# Mutating a minibinder against a Campylobacter DUF6985 protein

The target is a DUF6985 domain-containing protein from Campylobacter, and the sequence here may be just one domain of it. Its site spans helices, strands and a loop, mixing hydrophobic side chains with polar and charged ones.

Target sequence: MLKTINDSVFGEISYKHSWFKEDEVVFFGKLQKVKIKIKAFKGEEILQSQRDNYKIFKWFIQQNLSEIYKNLQEYCEKFYETNEKIEQILELTSIYFARDGSWGMLFESKYDVENGLAILFNNDSMIVNSQDVLL

Starting minibinder, 83 residues: NLLLSPPNVIPTPEERKAYLKIFDDIKERTKKYAGSAAARKLIKAISEFQEMYRKDPSFTNAPMQFPVRWFERQLKKVAEAAQ

This is the structural model for those sequences.
């Protein structure tokens, strides 16, 4: 049985290992269905920093598309050793809101099926690595 | 202090006006570099954020510092590029 609440900012969300809901984001030039993941242990309140990041995340992505693509492409070229375009490598699956004020985008990766890839945003920095390293 | 208001409290009309004025100030300071494409992009981004903020009465007065800090850092980058 999934616990469901209605948060003032996130709306209706359910809990398993974190709070989650479905949402949509324009990325790679098309509308993507994504899972919103809001980190919390059972019984913990959602933090206001998580709510603030959610309010702005779609705007932030659109304002920084070029830099996001550049950071993802550079990682893929260096560590996957490929010149393929990142839209051929990566599938956006989730938006993750951490408790330390950071948040980011989670991808399935055809070159790392087990660990995927993430880009995390903290203040004005963008850090790309496999999810097992960053999460 | 507006930036230290308790979380989950919706700003008063006065507080909302003050936040929008902070963004107006950053936008005005950015206009000094309006010959730069980066500066024009930043001005547009600030205006888009202000509109998003105006449209959403559910914005709380939780730390609005993130957009302020992000805009200030972008302005610093624009100013440094202009030397």
């Amino acid at each position: 049985m999934l616990k469901t609440i209605n948060d003032s900012v996130f709306g209706e969300i359910s809990y398993k290992h974190s709070w989650f809901k479905e949402d949509e984001v324009v990325f790679f030039g098309k509308l993507q269905k994504v899972k919103i993941k809001i980190k919390a242990f059972k019984g913990e309140e959602i933090l206001q920093s998580q709510r603030d990041n959610y309010k702005i995340f779609k705007w932030f992505i659109q304002q920084n598309l070029s830099e996001i693509y550049k950071n993802l492409q550079e990682y893929c070229e260096k560590f996957y050793e490929t010149n393929e375009k990142i839209e051929q490598i990566l599938e956006l699956t989730s938006i993750y809101f951490a408790r330390d004020g950071s948040w980011g985008m989670l991808f399935e990766s055809k070159y790392d099926v087990e660990n995927g890839l993430a880009i995390l945003f903290n203040n004005d920095s963008m850090i790309v690595n496999s999810q097992d390293v960053l999460l | 202090n507006l930036l230290l208001s308790p979380p989950n409290v919706i700003p008063t009309p006065e507080e909302r006006k003050a936040y929008l004025k902070i963004f107006d100030d950053i936008k005005e300071r950015t206009k000094k570099y309006a010959g730069s494409a980066a500066a024009r992009k930043l001005i547009k981004a600030i205006s888009e954020f202000q509109e998003m903020y105006r449209k959403d009465p559910s914005f709380t007065n939780a730390p609005m510092q993130f957009p302020v800090r992000w805009f200030e850092r972008q302005l610093k980058k624009v100013a440094e590029a202009a030397q």

At the start, binder helices 2 and 3 lie against target I56, W59, F60 and Q63, and helix 3 also reaches target loop residues N123 and D124. All structures and binding effects here are computed, and none is measured. Each step makes one binder mutation in the reference, the best design so far.

## Step 1: A45K

Binder A45, in helix 2, rests against target Q63. Is predicted binding lost with A45K?

Result: Yes, predicted binding declines, and A45 stays. The variant has no reliable pose, so its contacts are unknown. A long, charged side chain may fit poorly where alanine sits close to the target.

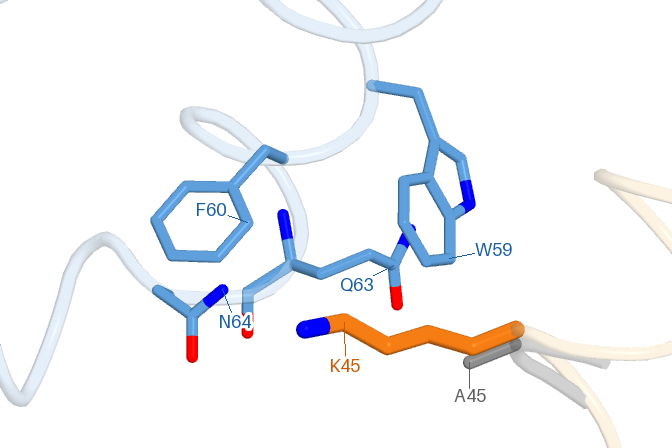
A45K overlaid on the reference pose, with the old side chain gray, the new one orange and target W59, F60, Q63 and N64 blue. Only one of the repeated predictions is pictured each time, with dashes for its possible hydrogen bonds; the text goes by what most predictions agree on, which may be fewer bonds.

## Step 2: R69N

Binder R69, in helix 3, only grazes target N123. Should we expect R69N to boost binding?

Result: No, expect a steep decline, so R69 stays. The variant cannot be placed with confidence. So faint a contact does not explain the loss, though arginine's charge or its greater tendency to form a helix may matter.

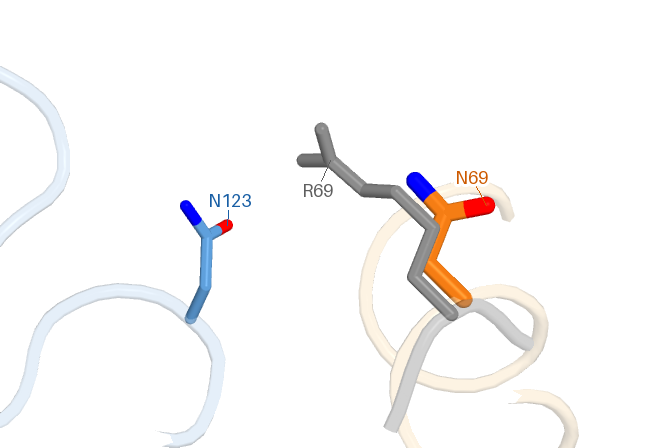
R69N overlaid on the reference pose, beside target N123.

## Step 3: R73K

Binder R73, in helix 3, lies against target D124. Is modelled binding impaired by R73K?

Result: Not at all; it is predicted to improve, and R73K is carried forward. Lysine still touches target D124 and adds a hydrogen bond to its backbone. Elsewhere, binder F49 leaves target I56, and binder S58 loses its backbone hydrogen bond to target K55. Lysine's smaller positive tip may fit the acidic loop better.

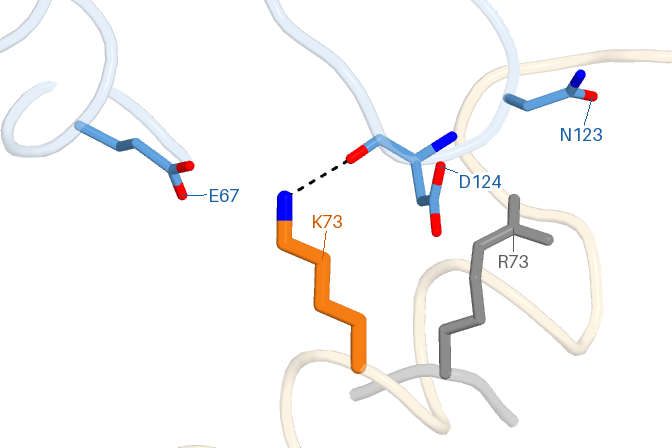
R73K with target E67, N123 and D124.

## Step 4: P63E

Binder P63, in helix 3, makes no lasting contact with the target. Is binding predicted to be lost with P63E?

Result: Yes, predicted binding falls sharply, and the reference is unchanged. No dependable pose emerges. One possible reason is repulsion between glutamate and nearby target D52.

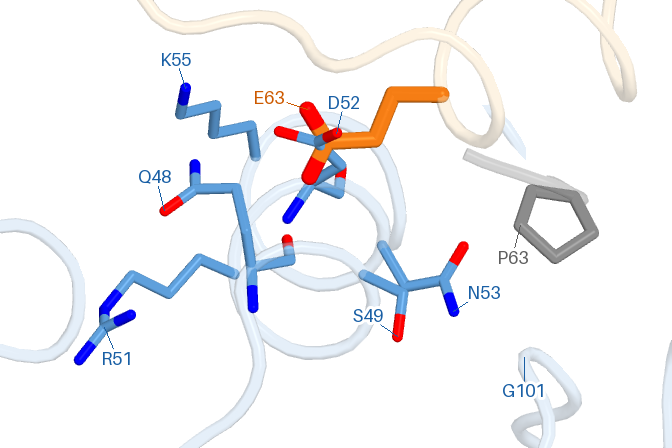
P63E overlaid on the reference pose, near target S49, D52, N53 and K55.

## Step 5: A45Q

In the current reference, binder A45 only brushes target W59 and Q63. Should we expect A45Q to strengthen binding?

Result: No, expect a decline; alanine remains. Glutamine lies against target Q63 and hydrogen bonds to its backbone, so the contacts alone do not explain the loss. Since lysine also fares worse, this position may prefer a small side chain.

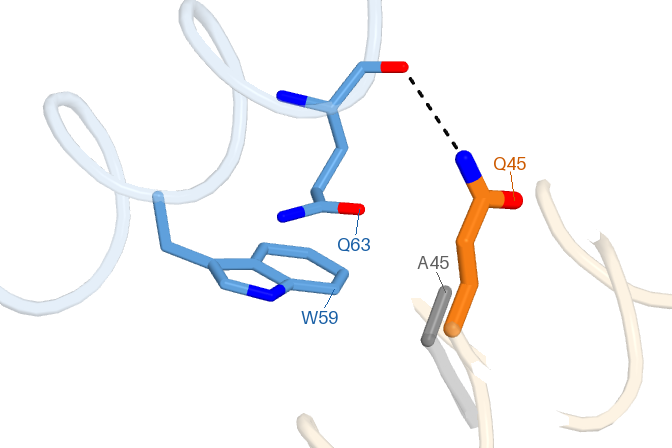
A45Q with target W59 and Q63.

## Step 6: R69I

Binder R69 now forms a salt bridge with target D124. Is computed binding impaired by R69I?

Result: Yes, it is predicted to be badly impaired, and R69 is retained. The variant's placement is uncertain. Neither isoleucine nor asparagine can form a salt bridge, which suggests that a long, positive side chain is useful near this loop.

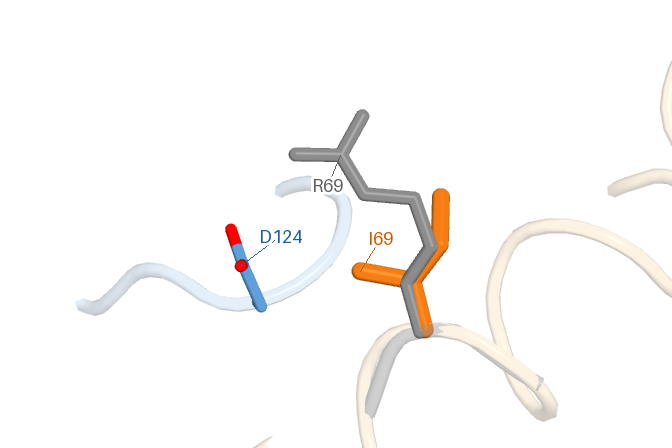
R69I overlaid on the reference pose, beside target D124.

## Step 7: P63L

Binder P63 still has no steady partner on the target. Is modelled binding lost with P63L?

Result: No, a gain is predicted, and P63L joins the reference. Leucine settles against target D52, K55 and I56, and the pose shifts. Binder W70 gains contact with target W59 and Q63, and binder A45 gains a backbone hydrogen bond to target W59. Hydrogen bonds disappear between binder N8 and the backbone of target Q48 and S49, and between binder E48 and target W59. Leucine probably covers the hydrophobic target I56 in a way that proline and glutamate do not.

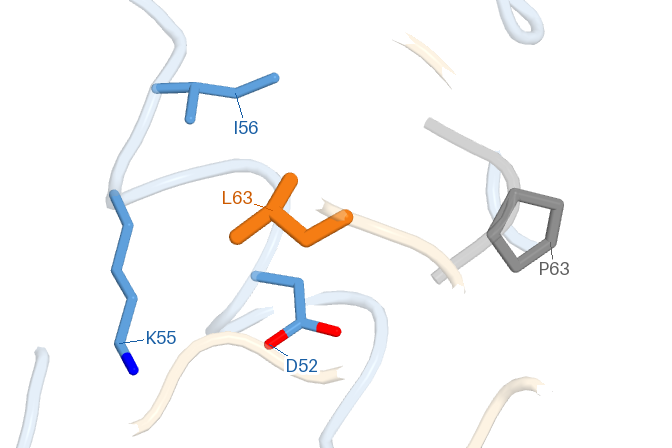
P63L with target D52, K55 and I56, the earlier binder overlaid on the variant's pose.

## Step 8: D56Q

Binder D56, in the loop between helices 2 and 3, forms a salt bridge with target K55. Should we expect a boost in binding from D56Q?

Result: No, expect a large drop, so D56 stays. There is no trustworthy pose to inspect. Neutral glutamine cannot pair charges with target K55, which is the likely cost.

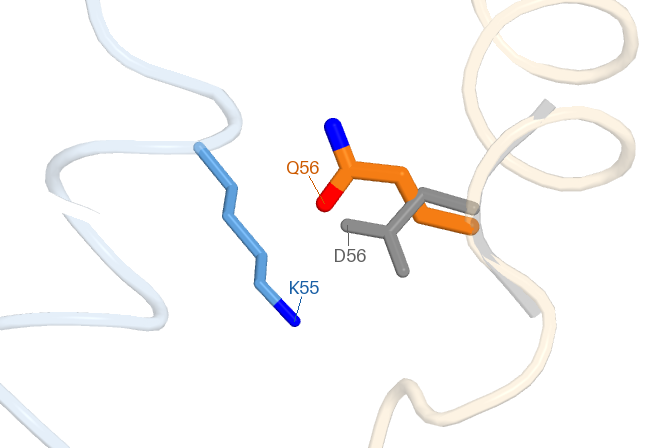
D56Q overlaid on the reference pose, beside target K55.

## Step 9: F49H

Binder F49, in helix 2, presses against target W59. Does F49H impair predicted binding?

Result: Yes, predicted binding suffers greatly, and F49 is kept. The variant finds no convincing pose. Histidine is aromatic too, but smaller and more polar, and probably a poorer partner for tryptophan's broad hydrophobic face.

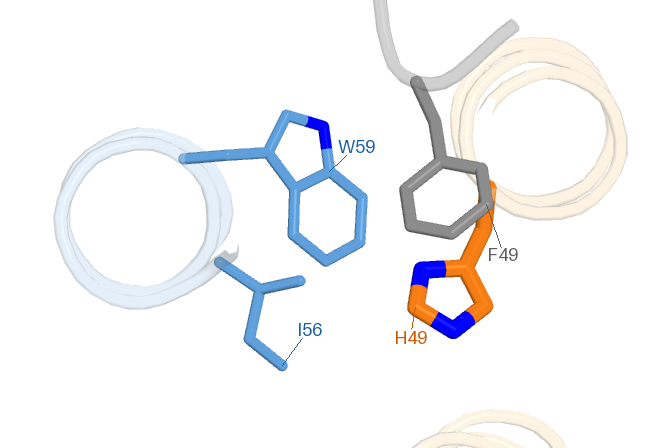
F49H with target I56 and W59.

## Step 10: P67M

Binder P67, in helix 3, has no consistent contact with the target. Is computed binding lost with P67M?

Result: No, a large gain is predicted, and P67M is carried forward. Methionine reaches target W59. Binder E48 now also touches and hydrogen bonds to that tryptophan, and binder F59 meets target D52. Binder A45 loses its contacts with target W59 and Q63, and binder L63 leaves target K55. The flexible, hydrophobic side chain probably helps bury the tryptophan. Removing proline may also steady the helix, and this step cannot separate the two effects.

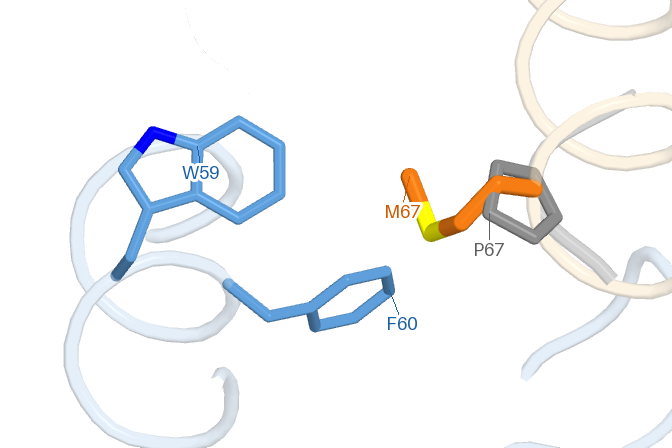
P67M with target W59 and F60, the earlier binder overlaid on the variant's pose.

## Step 11: M52F

Binder M52, in helix 2, sits against target I56 and W59. Should we expect M52F to improve binding?

Result: No, expect little change; M52 stays. Phenylalanine touches the same residues, so either hydrophobic side chain seems able to cover this patch.

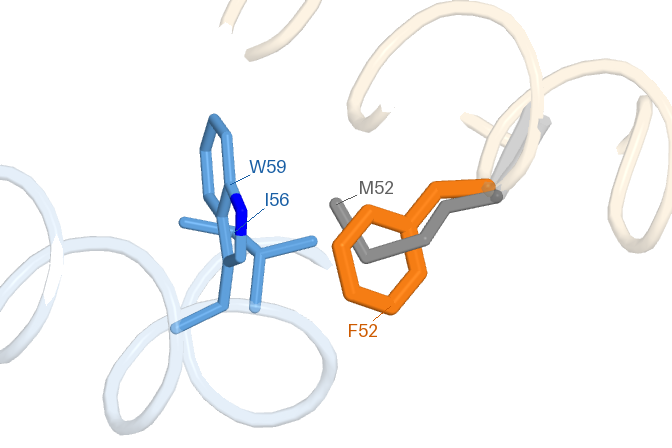
M52F with target I56 and W59.

## Step 12: L63Q

Binder L63 contacts target D52 and I56. Is predicted binding impaired by L63Q?

Result: Yes, a severe loss is predicted, and leucine remains. Glutamine touches target D52 but no longer I56. Contacts also vanish between binder M52 and target I56, binder D56 and target K55, and binder F66 and target F121, although binder F71 gains one with target W59. A polar amide is probably a poor substitute for leucine over the target's isoleucine.

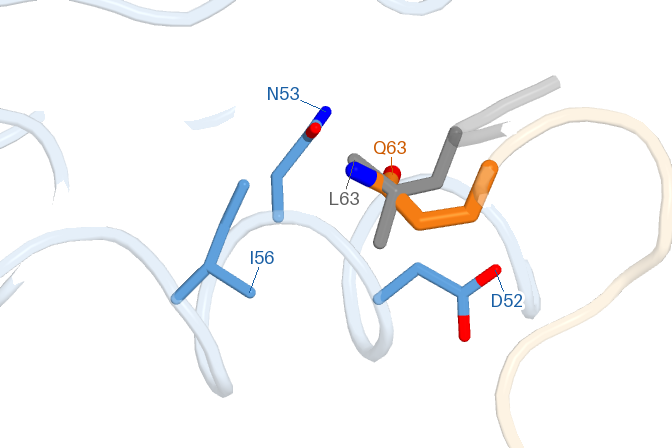
L63Q with target D52, N53 and I56.

## Step 13: D25E

Binder D25, in helix 1, has no stable contact with the target. Is binding expected to be lost with D25E?

Result: No, predicted binding is about the same, and the reference keeps D25. Glutamate does not engage the target either. Keeping the same charge away from the interface probably disturbs little.

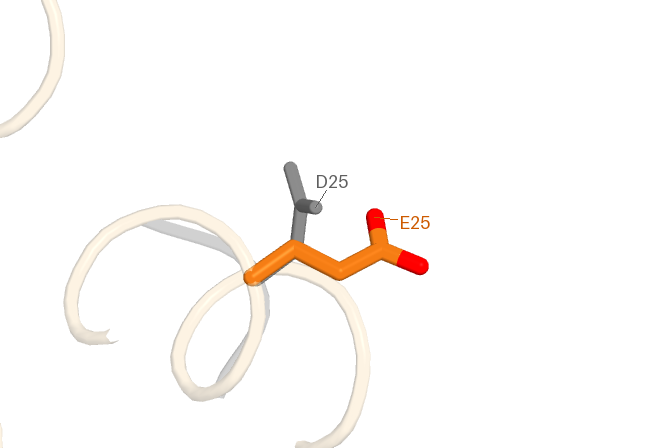
D25E, with no target residue near enough to show.

## Step 14: S58T

Binder S58, in the loop before helix 3, hydrogen bonds to target K55. Should we expect S58T to boost binding?

Result: No, expect much the same binding, so S58 stays. Threonine also hydrogen bonds to target K55, which suggests that its hydroxyl does the same job and its extra methyl adds little.

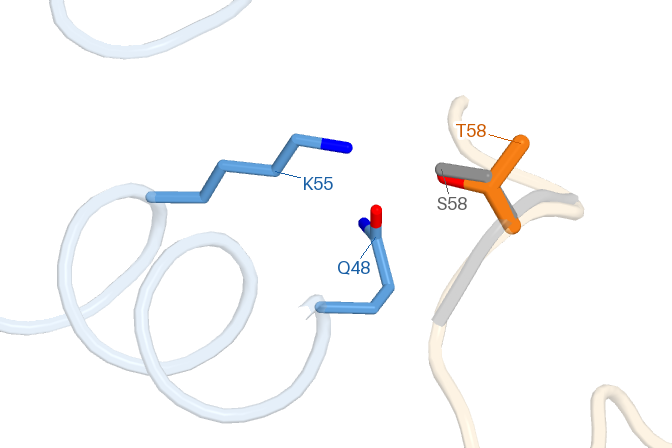
S58T with target Q48 and K55.

## Step 15: L63N

Binder L63 lies against target D52 and I56, and asparagine is close to it in size. Does L63N impair modelled binding?

Result: Yes, modelled binding is far weaker, and L63 is kept. Like glutamine, asparagine keeps target D52 and loses I56. New contacts from binder A45 to target Q63 and binder T60 to target D52 do not make up the difference. Hydrophobic character, more than size alone, appears to matter here.

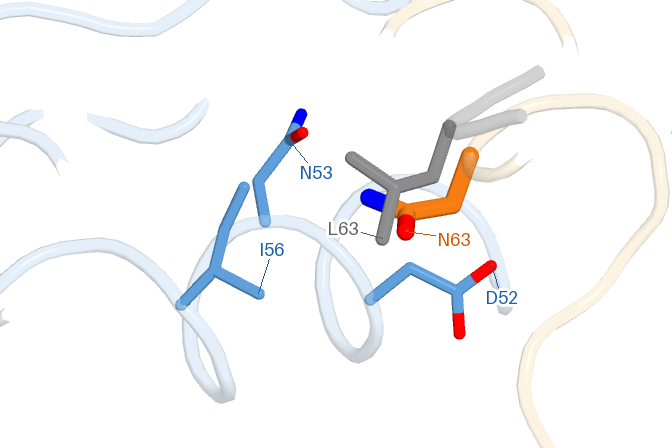
L63N with target D52, N53 and I56.

## Step 16: F66L

Binder F66, in helix 3, nestles among target F60, F121, N122 and N123. Is predicted binding lost with F66L?

Result: Yes, predicted binding declines steeply, and F66 stays. Leucine reaches only target N123, and binder W70 loses touch with target S125, although binder T60 meets target D52 and binder F71 meets target W59. Leucine is hydrophobic but probably lacks the reach and flat ring needed to meet the target's phenylalanines.

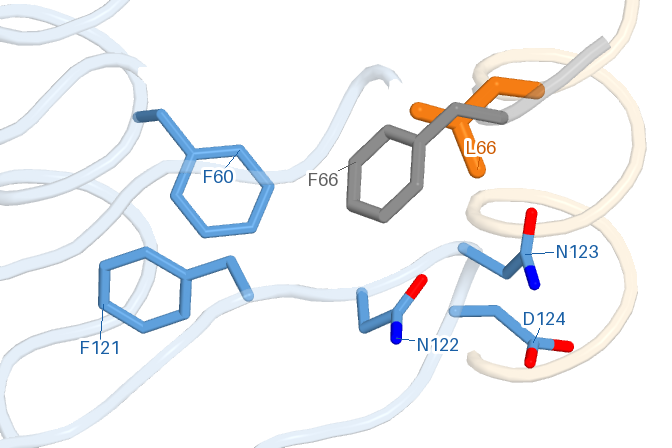
F66L with target F60, F121, N122, N123 and D124.

## The final design

The best design is the reference from step 10, carrying R73K, P63L and P67M. It is predicted to bind far better than the start, and its interface is modelled with confidence.

Final sequence: NLLLSPPNVIPTPEERKAYLKIFDDIKERTKKYAGSAAARKLIKAISEFQEMYRKDPSFTNALMQFMVRWFEKQLKKVAEAAQ

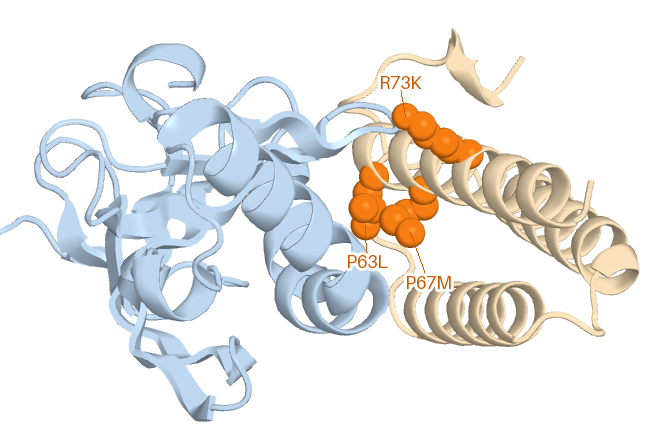
The whole final complex, with the target pale blue, the binder pale orange and the side chains changed by P63L, P67M and R73K as orange spheres.

## What this target wants from a binder

The predictions favor hydrophobic cover for target I56 and W59: phenylalanine at binder position 49, methionine or phenylalanine at 52, leucine at 63 and methionine at 67. They also favor the aromatic ring of binder F66 against target F60 and F121.

Around this core, they favor complementary charges and hydrogen bonds. Target K55 pairs with binder D56 and with serine or threonine at binder position 58. Near target D124, the binder does best with K73 and R69, although R69 is not among the final model's contacts.

Other contacts in that model are untested by mutation. Binder W70 spans target F60, N64 and D124 through M126, binder E48 hydrogen bonds to target W59 and Q63, binder T60 hydrogen bonds to target D52, and binder K77 forms a salt bridge with target E67.

On the binder, the predictions argue against polar replacements at 49 and 63, shrinking F66 to leucine, removing the charge at 56 or 69, and putting a long polar or charged side chain in place of A45.